Designing a nanobody against a phage SWIM-type domain protein

The target is a SWIM-type domain-containing protein from an uncultured Caudovirales phage. Its sequence, which may be just one domain of the protein, is: MKGAPSMPDWRTLQLFLENDGVHEVEADSEDYQKMRCTCPMYKSGRRCKHMRYVRKRLEENGGTYSIQIPSEVADDVVVSAMKDPAVFRQFIIDHAKIEVIE

The site combines a helical surface with a neighboring loop, and the binder is a nanobody that starts out as: QVQLQESGGGLVQPGGSLRLSCAASGRIGGRVFMSWFRQAPGKEREFVATAIWNSGSTFYADSVQGRFTVSRDNAKNTVYLQMNSLKPEDTAVYYCAILEIDDDGGLYFYWGQGTQVTVSS

Predicted complex (target, then binder):
Amino acid sequence: MKGAPSMPDWRTLQLFLENDGVHEVEADSEDYQKMRCTCPMYKSGRRCKHMRYVRKRLEENGGTYSIQIPSEVADDVVVSAMKDPAVFRQFIIDHAKIEVIE
Amino acid sequence: QVQLQESGGGLVQPGGSLRLSCAASGRIGGRVFMSWFRQAPGKEREFVATAIWNSGSTFYADSVQGRFTVSRDNAKNTVYLQMNSLKPEDTAVYYCAILEIDDDGGLYFYWGQGTQVTVSS
């Protein structure tokens, strides 16, 4: 896909709320088998519960995964997010469902 | 699961016109934003236009307002970009993109492969 190299190298799949803040699982935009998490357990080189959750959902969904956005979000807000990667990230933080897992 | 097929790019003189097409295959449901982006050599990708599938509302970048028209054909799952009064600065690879928010709130973003538009004397 050399025609779209401006795509982010990593795509946010899911946000998680933990006691130390919000963490996210990301996948390589070209290969969803390559995932990473921002949590301390993953950064220390260990398997983390967030990655297991996302991999399980990815398998159940036939190889696709999507962050969840409330249907009430206004159209102009969505369009504004499409215009700029930084706005898109903030849009995700502001509107996406954040999972809490044990 | 949605695949996008772009067509209609080419070489055109300043002041000329081109019509790009983007056909979507696969099932599309929910809220759908059928959009065009472009990337010129040495520049970052930029938004060009979007058509909201259900309402028909359209939004444009300032640089193309009044010259470009986005439209859709719901029966063919196809979005069009009519480009008039083309200028050399419109030279870019044009990408079709679909942002979908499905009935469960899942957000999906699909890209086409791009089609070259060159505006040159």

Numbering runs sequentially along each chain, with no antibody scheme. Every structure and binding outcome here comes from a model, and none is measured.

At the start, the binder's Phe33, Phe47, Thr50, Phe59 and Leu99 cover the target's helical patch around Val78, Val79 and Met82. Its CDR3 runs along the target loop from Ser66 to Ile69. Each mutant is made from the best design so far, the current lead, and substitutions always refer to the binder.

We begin with Arg31Lys, Ser35Leu and Gly106Gln, and predicted affinity worsens sharply. In the lead, Arg31 of CDR1 forms a salt bridge with the target's Asp75 and hydrogen bonds to the backbone of its Ser71 and Val73, while Ser35 and Gly106 only graze the target. Lysine keeps the charge with less hydrogen-bonding capacity, and the other changes add bulk. The mutant cannot be placed reliably, and no single substitution can be blamed.

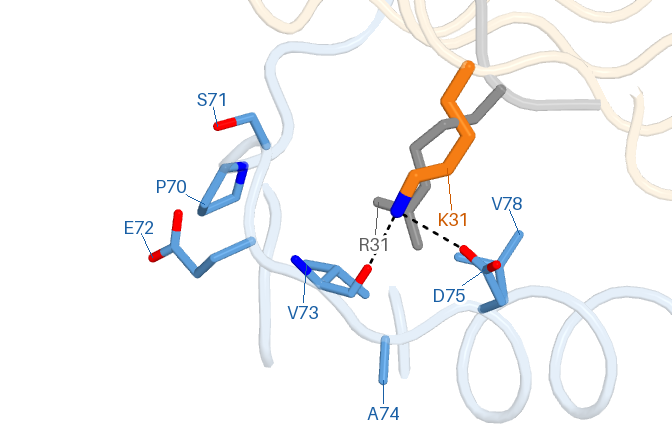
Arg31Lys near the target's Ser71, Val73 and Asp75, with the old side chain in gray, the new one in orange and target residues in blue. The close-ups each come from a single predicted structure, whose polar contacts are dashed; a bond that most other predictions lack is treated as absent in the text.

Gly106Ser, on its own, leaves the modelled complex about as stable as before. The glycine in CDR3 brushes the target's Ser66, Ile67 and Gln68, and serine adds a hydrogen bond to Gln68. There seems to be room for a small polar group, but the bond brings no clear benefit, so the lead stays.

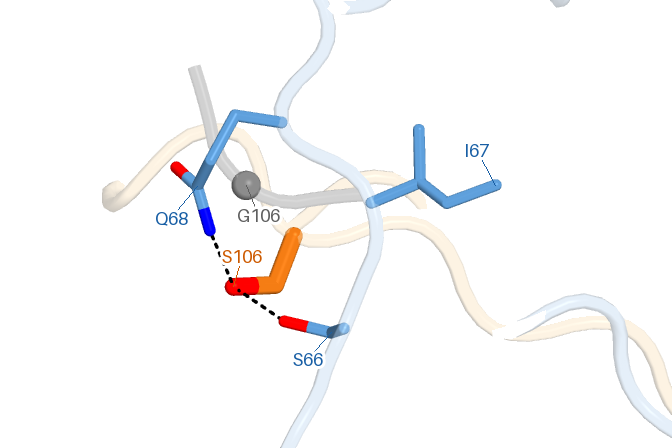
Gly106Ser beside the target's Ser66, Ile67 and Gln68.

Now the binder receives Phe33Ile and Gly105Leu, and its predicted grip loosens greatly. The ring of Phe33 in CDR1 lies against the target's Asp75, Val78, Val79 and Met82, and Gly105 makes a backbone hydrogen bond with the target's Ile69. No dependable pose remains. Isoleucine may cover the helix less well, or leucine may distort CDR3.

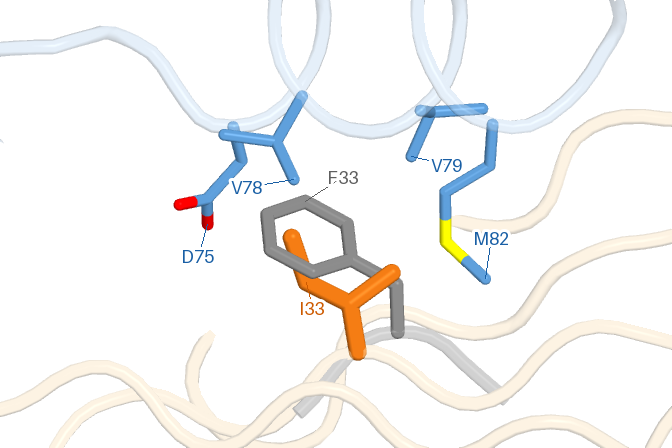
Phe33Ile with the target's Asp75, Val78, Val79 and Met82.

What Phe59Thr, Gly106Ile and Leu107Asn do to predicted binding is weaken it severely. Phe59 in CDR2 rests on the target's Asp76 and Val79. Leu107 in CDR3 pairs its backbone with the target's Ile67 and sets its side chain against Ile69 and Phe88. The mutant has no settled position, plausibly because two hydrophobic contacts turn polar while a branched residue crowds the loop.

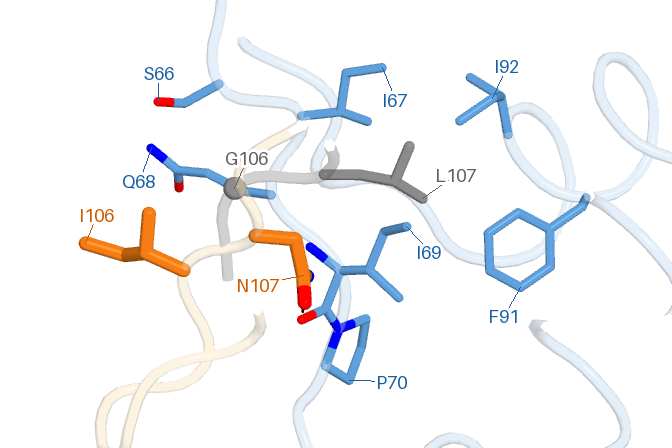
Leu107Asn and Gly106Ile along the target's Ser66 to Pro70, with Phe91 and Ile92.

Next come Gly105Ser, Leu107Ile and Phe109Arg, and computed affinity falls a long way. All three lie in CDR3, and the model cannot dock the result with confidence. Phe109 leans on the target's Met82, so arginine may bring a charge into nonpolar surroundings, though either change along the backbone pairing could also be responsible.

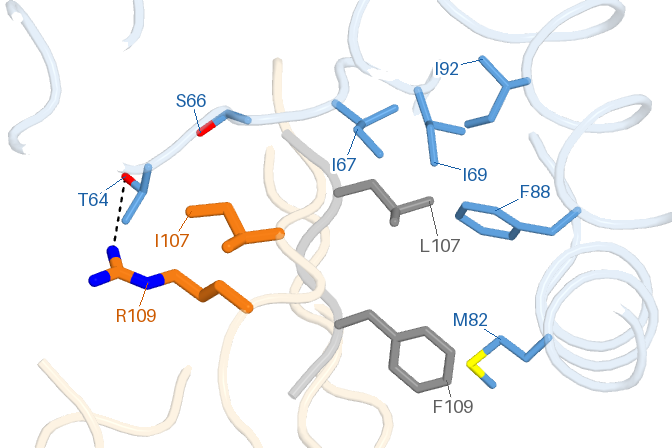
Leu107Ile and Phe109Arg among the target's Ile67, Ile69, Met82 and Phe88.

The pair Ile101Leu and Leu107Trp strongly destabilizes the predicted complex. Both original CDR3 side chains touch the target's Ile69, and the mutant finds no reliable pose. Since both replacements are hydrophobic, shape seems to matter here, with the bulky tryptophan the likelier suspect.

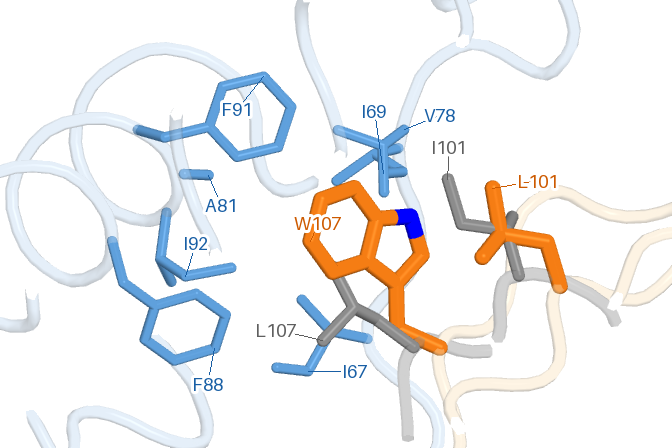
Leu107Trp and Ile101Leu near the target's Ile69, Val78, Phe88 and Phe91.

We alter the binder by Gly105Glu, Gly106Asp and Leu107Ile, and its modelled hold becomes far looser. These residues follow the backbone of the target's Ile67 to Ile69, and afterward the placement is uncertain. Trading flexible glycines for adjacent negative charges could upset that pairing, as could isoleucine's branching close to the backbone.

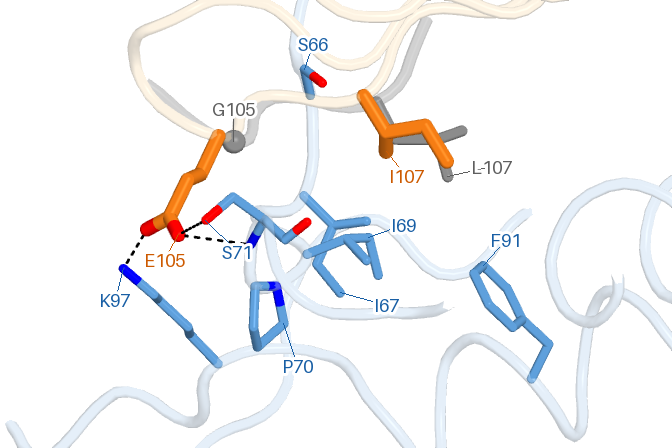
Leu107Ile and Gly105Glu beside the target's Ile67, Ile69 and Pro70.

What Tyr108Asn does to predicted binding is strengthen it. The tyrosine in CDR3 simply lies against the target's Ser66, whereas asparagine hydrogen bonds to it. A compact amide probably suits this small polar residue better than a large ring does. Elsewhere, the binder's Phe47 gains contact with the target's Met82, and Arg31 loses its bond to the target's Ser71. This mutant becomes the current lead.

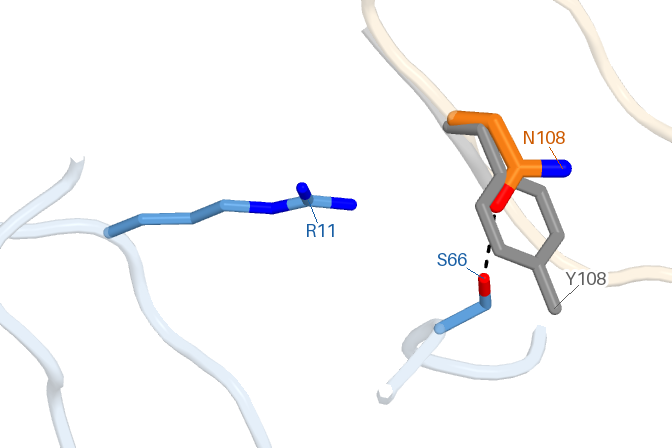
Tyr108Asn with the target's Ser66 and Arg11.

Then we take Leu107Asn alone, and predicted affinity drops steeply. In the current lead, the leucine's backbone bonds to the target's Arg11 and Ile67, and its side chain nestles against Ile67 and Phe88. With asparagine, no convincing pose survives. This time the substitution is isolated. Asparagine is similar in size and can offer the same backbone bonds, so the loss of hydrophobic contact is the likely cause.

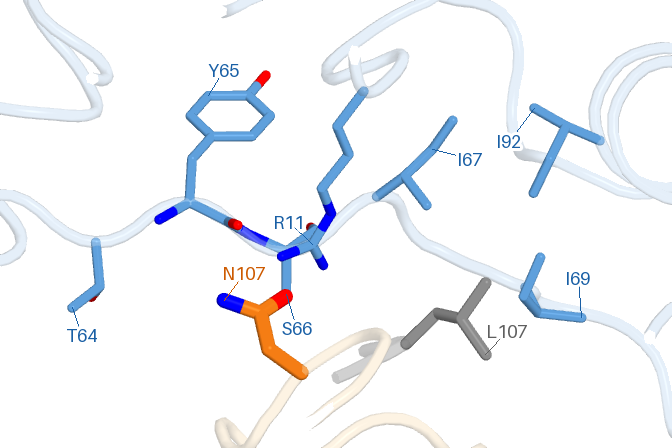
Leu107Asn, laid onto the earlier design's pose, near the target's Arg11, Ile67 and Ile69.

Arg31Glu together with Asp104Gly stabilizes the modelled complex. Position 31 gives up its salt bridge with the target's Asp75 and its bond to the Val73 backbone, and now puts a like charge near Asp75. Position 104 in CDR3 only skims the target's Gln68, before and after. These local contacts do not explain the gain, but the pose also shifts. The framework's Gln39 bonds to the backbone of the target's Met7, and its Arg45 meets the target's Asp9 and forms a salt bridge with Glu30, while the binder's Phe109 leaves the target's Arg11. Perhaps glycine lets CDR3 settle differently, though neither substitution is tested alone. Both pass into the new lead.

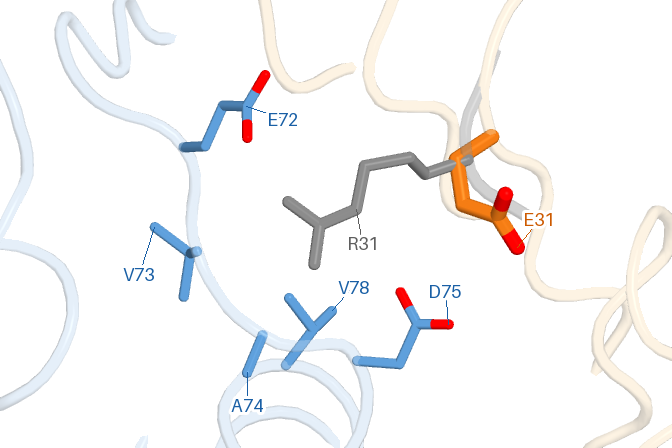
Arg31Glu near the target's Val73 and Asp75.

With Phe33Met, Ile52Gly and Gly105Lys, the binder's predicted grip slackens drastically. Phe33 covers the target's helical patch, Ile52 in CDR2 touches its Asp75, and Gly105 bonds to its Ile69. The model no longer settles on a pose. Losing a ring and a whole side chain may hollow out the helical contact, while lysine may disturb CDR3.

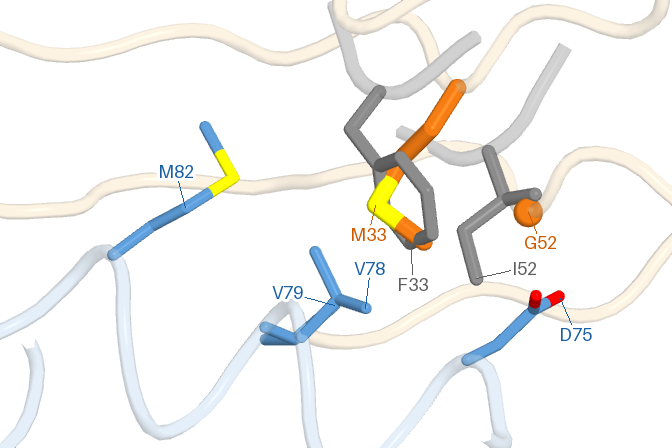
Phe33Met and Ile52Gly facing the target's Asp75, Val78, Val79 and Met82.

The effect of Ser35Phe, Gly105His and Asn108Ser is to weaken predicted binding greatly. A ring replaces a serine that just reaches the target's Met82, histidine replaces the glycine bonded to its Ile69, and the amide bonded to its Ser66 gives way to a shorter hydroxyl. No trustworthy pose emerges. Every replacement of Gly105 so far has fared badly, which hints at a need for glycine, but each has come with other changes.

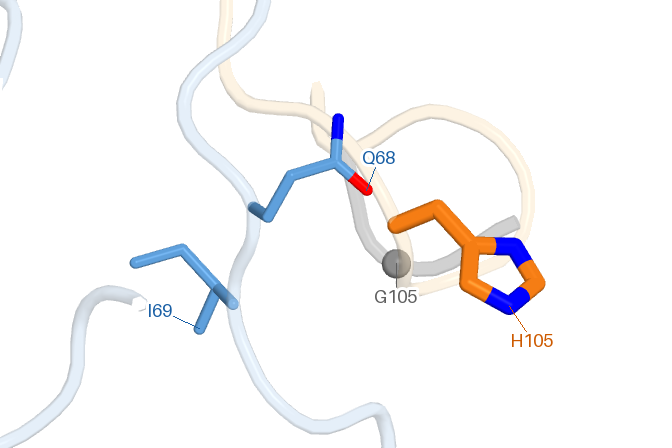
Gly105His beside the target's Gln68 and Ile69.

For Asn108Leu and Phe109His, computed affinity is much worse. Leucine's side chain cannot repeat asparagine's hydrogen bond to the target's Ser66, and histidine is more polar than the phenylalanine that now rests on the target's Phe88. Either mismatch might explain why the mutant cannot be positioned reliably.

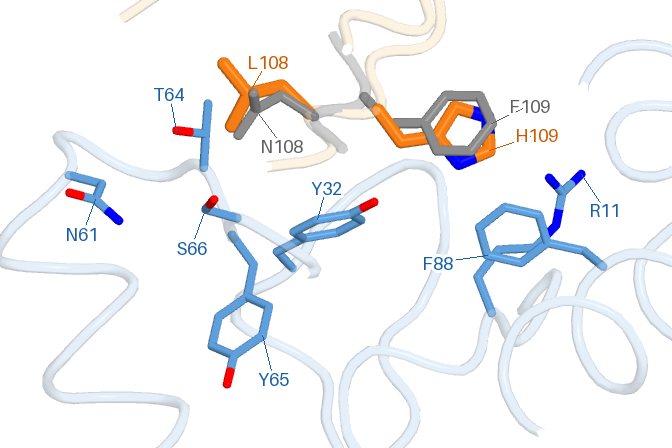
Phe109His and Asn108Leu near the target's Arg11, Tyr32, Ser66 and Phe88.

The combination of Glu31Arg, Thr50Leu and Phe59Met makes the predicted complex more stable. The returning arginine replaces a repulsion with a salt bridge to the target's Asp75 and bonds again to the backbone of Ser71 and Val73. In CDR2, leucine keeps threonine's contact with the target's Val79 using a greasier side chain, and methionine keeps phenylalanine's contact with Val79 while also reaching Lys83.

Contacts rearrange elsewhere too. The binder's Gln1, Ser35 and Phe37 gain the target's Gly62, Met82 and Lys83, respectively, while its Phe33 and Phe47 leave Met82 and its Ile52 leaves Asp75. The chemistry makes sense for all three substitutions, but the credit cannot be divided. All are carried forward as the current lead.

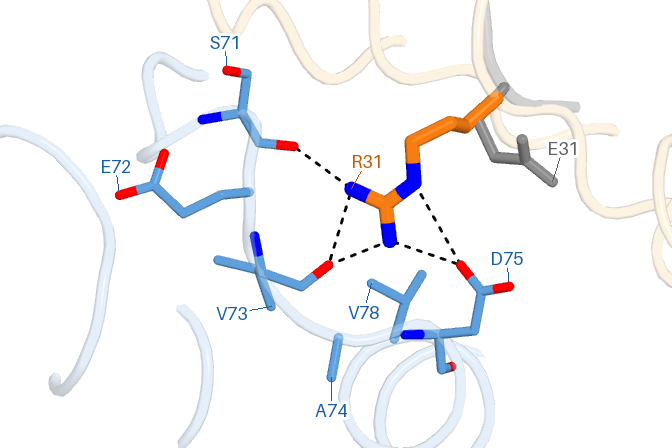
Glu31Arg with the target's Ser71, Val73 and Asp75.

Changing the binder by Arg31Ala, Ile52Asn and Gly106Lys greatly loosens its modelled hold. Alanine loses arginine's salt bridge and hydrogen bonds, and neither it nor the lysine at 106 keeps a consistent contact. Position 52 leaves the target's Val79 and, as asparagine, bonds to the backbone of its Ile93. The binder now sits in a different pose, so that bond probably reflects displacement from the original site.

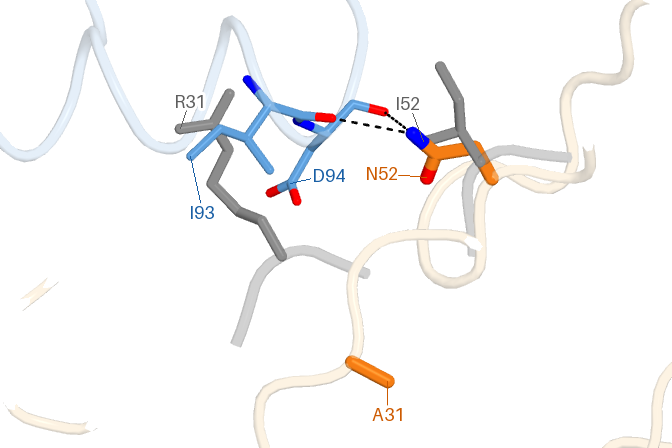
Arg31Ala and Ile52Asn, with the old binder laid onto the new pose, near the target's Ile93 and Asp94.

What Leu99Ile and Phe109Met do to predicted binding is leave it about as it is. Isoleucine at 99 in CDR3 keeps the contacts with the target's Val78 and Met82. Methionine at 109 keeps the contact with the target's Phe88 and a backbone bond to Thr64, but loses Arg11, Met82 and the bond to Tyr32, and the binder's Gln1 no longer rests on the target's Gly62. Staying hydrophobic may be enough at these positions, and the lead is unchanged.

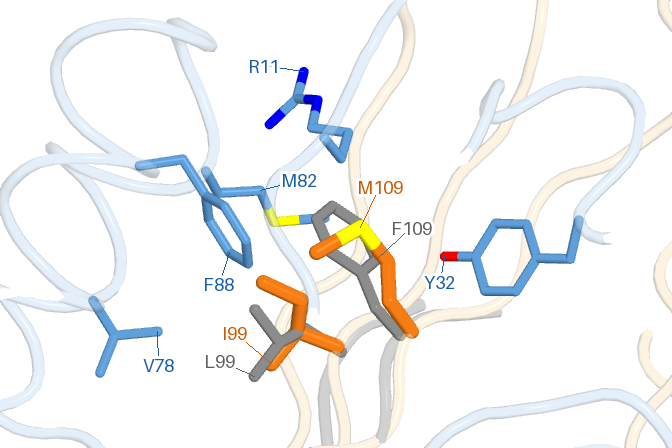
Phe109Met and Leu99Ile among the target's Arg11, Tyr32, Val78, Met82 and Phe88.

The best design overall carries Thr50Leu, Phe59Met, Asp104Gly and Tyr108Asn, with Arg31 restored. It has a confidently modelled interface and is predicted to bind far better than the start. Its sequence is: QVQLQESGGGLVQPGGSLRLSCAASGRIGGRVFMSWFRQAPGKEREFVALAIWNSGSTMYADSVQGRFTVSRDNAKNTVYLQMNSLKPEDTAVYYCAILEIDDGGGLNFYWGQGTQVTVSS

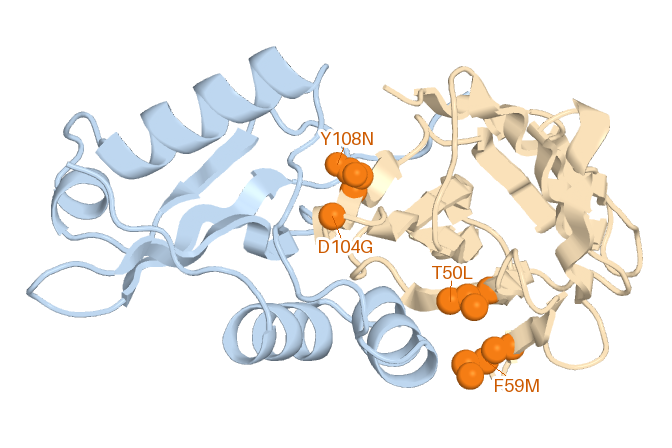
The whole final complex, with the target in pale blue, the binder in pale orange and side chains that differ from the start as orange spheres.

So what does this target want? The predictions favor hydrophobic cover for its Val78, Val79 and Met82, supplied by the binder's Phe33, Leu50, Ile52, Met59 and Leu99. Along the target loop, they favor backbone pairing through the binder's Gly105 and Leu107. The clearest single-substitution evidence supports leucine at 107 and asparagine at 108, facing the target's Ser66. Binder position 109 appears to suit phenylalanine or methionine, and 106 glycine or serine. Arg31 complements the target's Asp75, though a design without it can still improve, and Gly104 accompanies a pose that engages more of the framework.

The predictions argue most directly against a polar side chain at binder position 107. More tentatively, since these changes come only in groups, they disfavor replacing Phe33 or Gly105, adding bulk at 35, 106 or 107, and putting polar or charged residues at 109.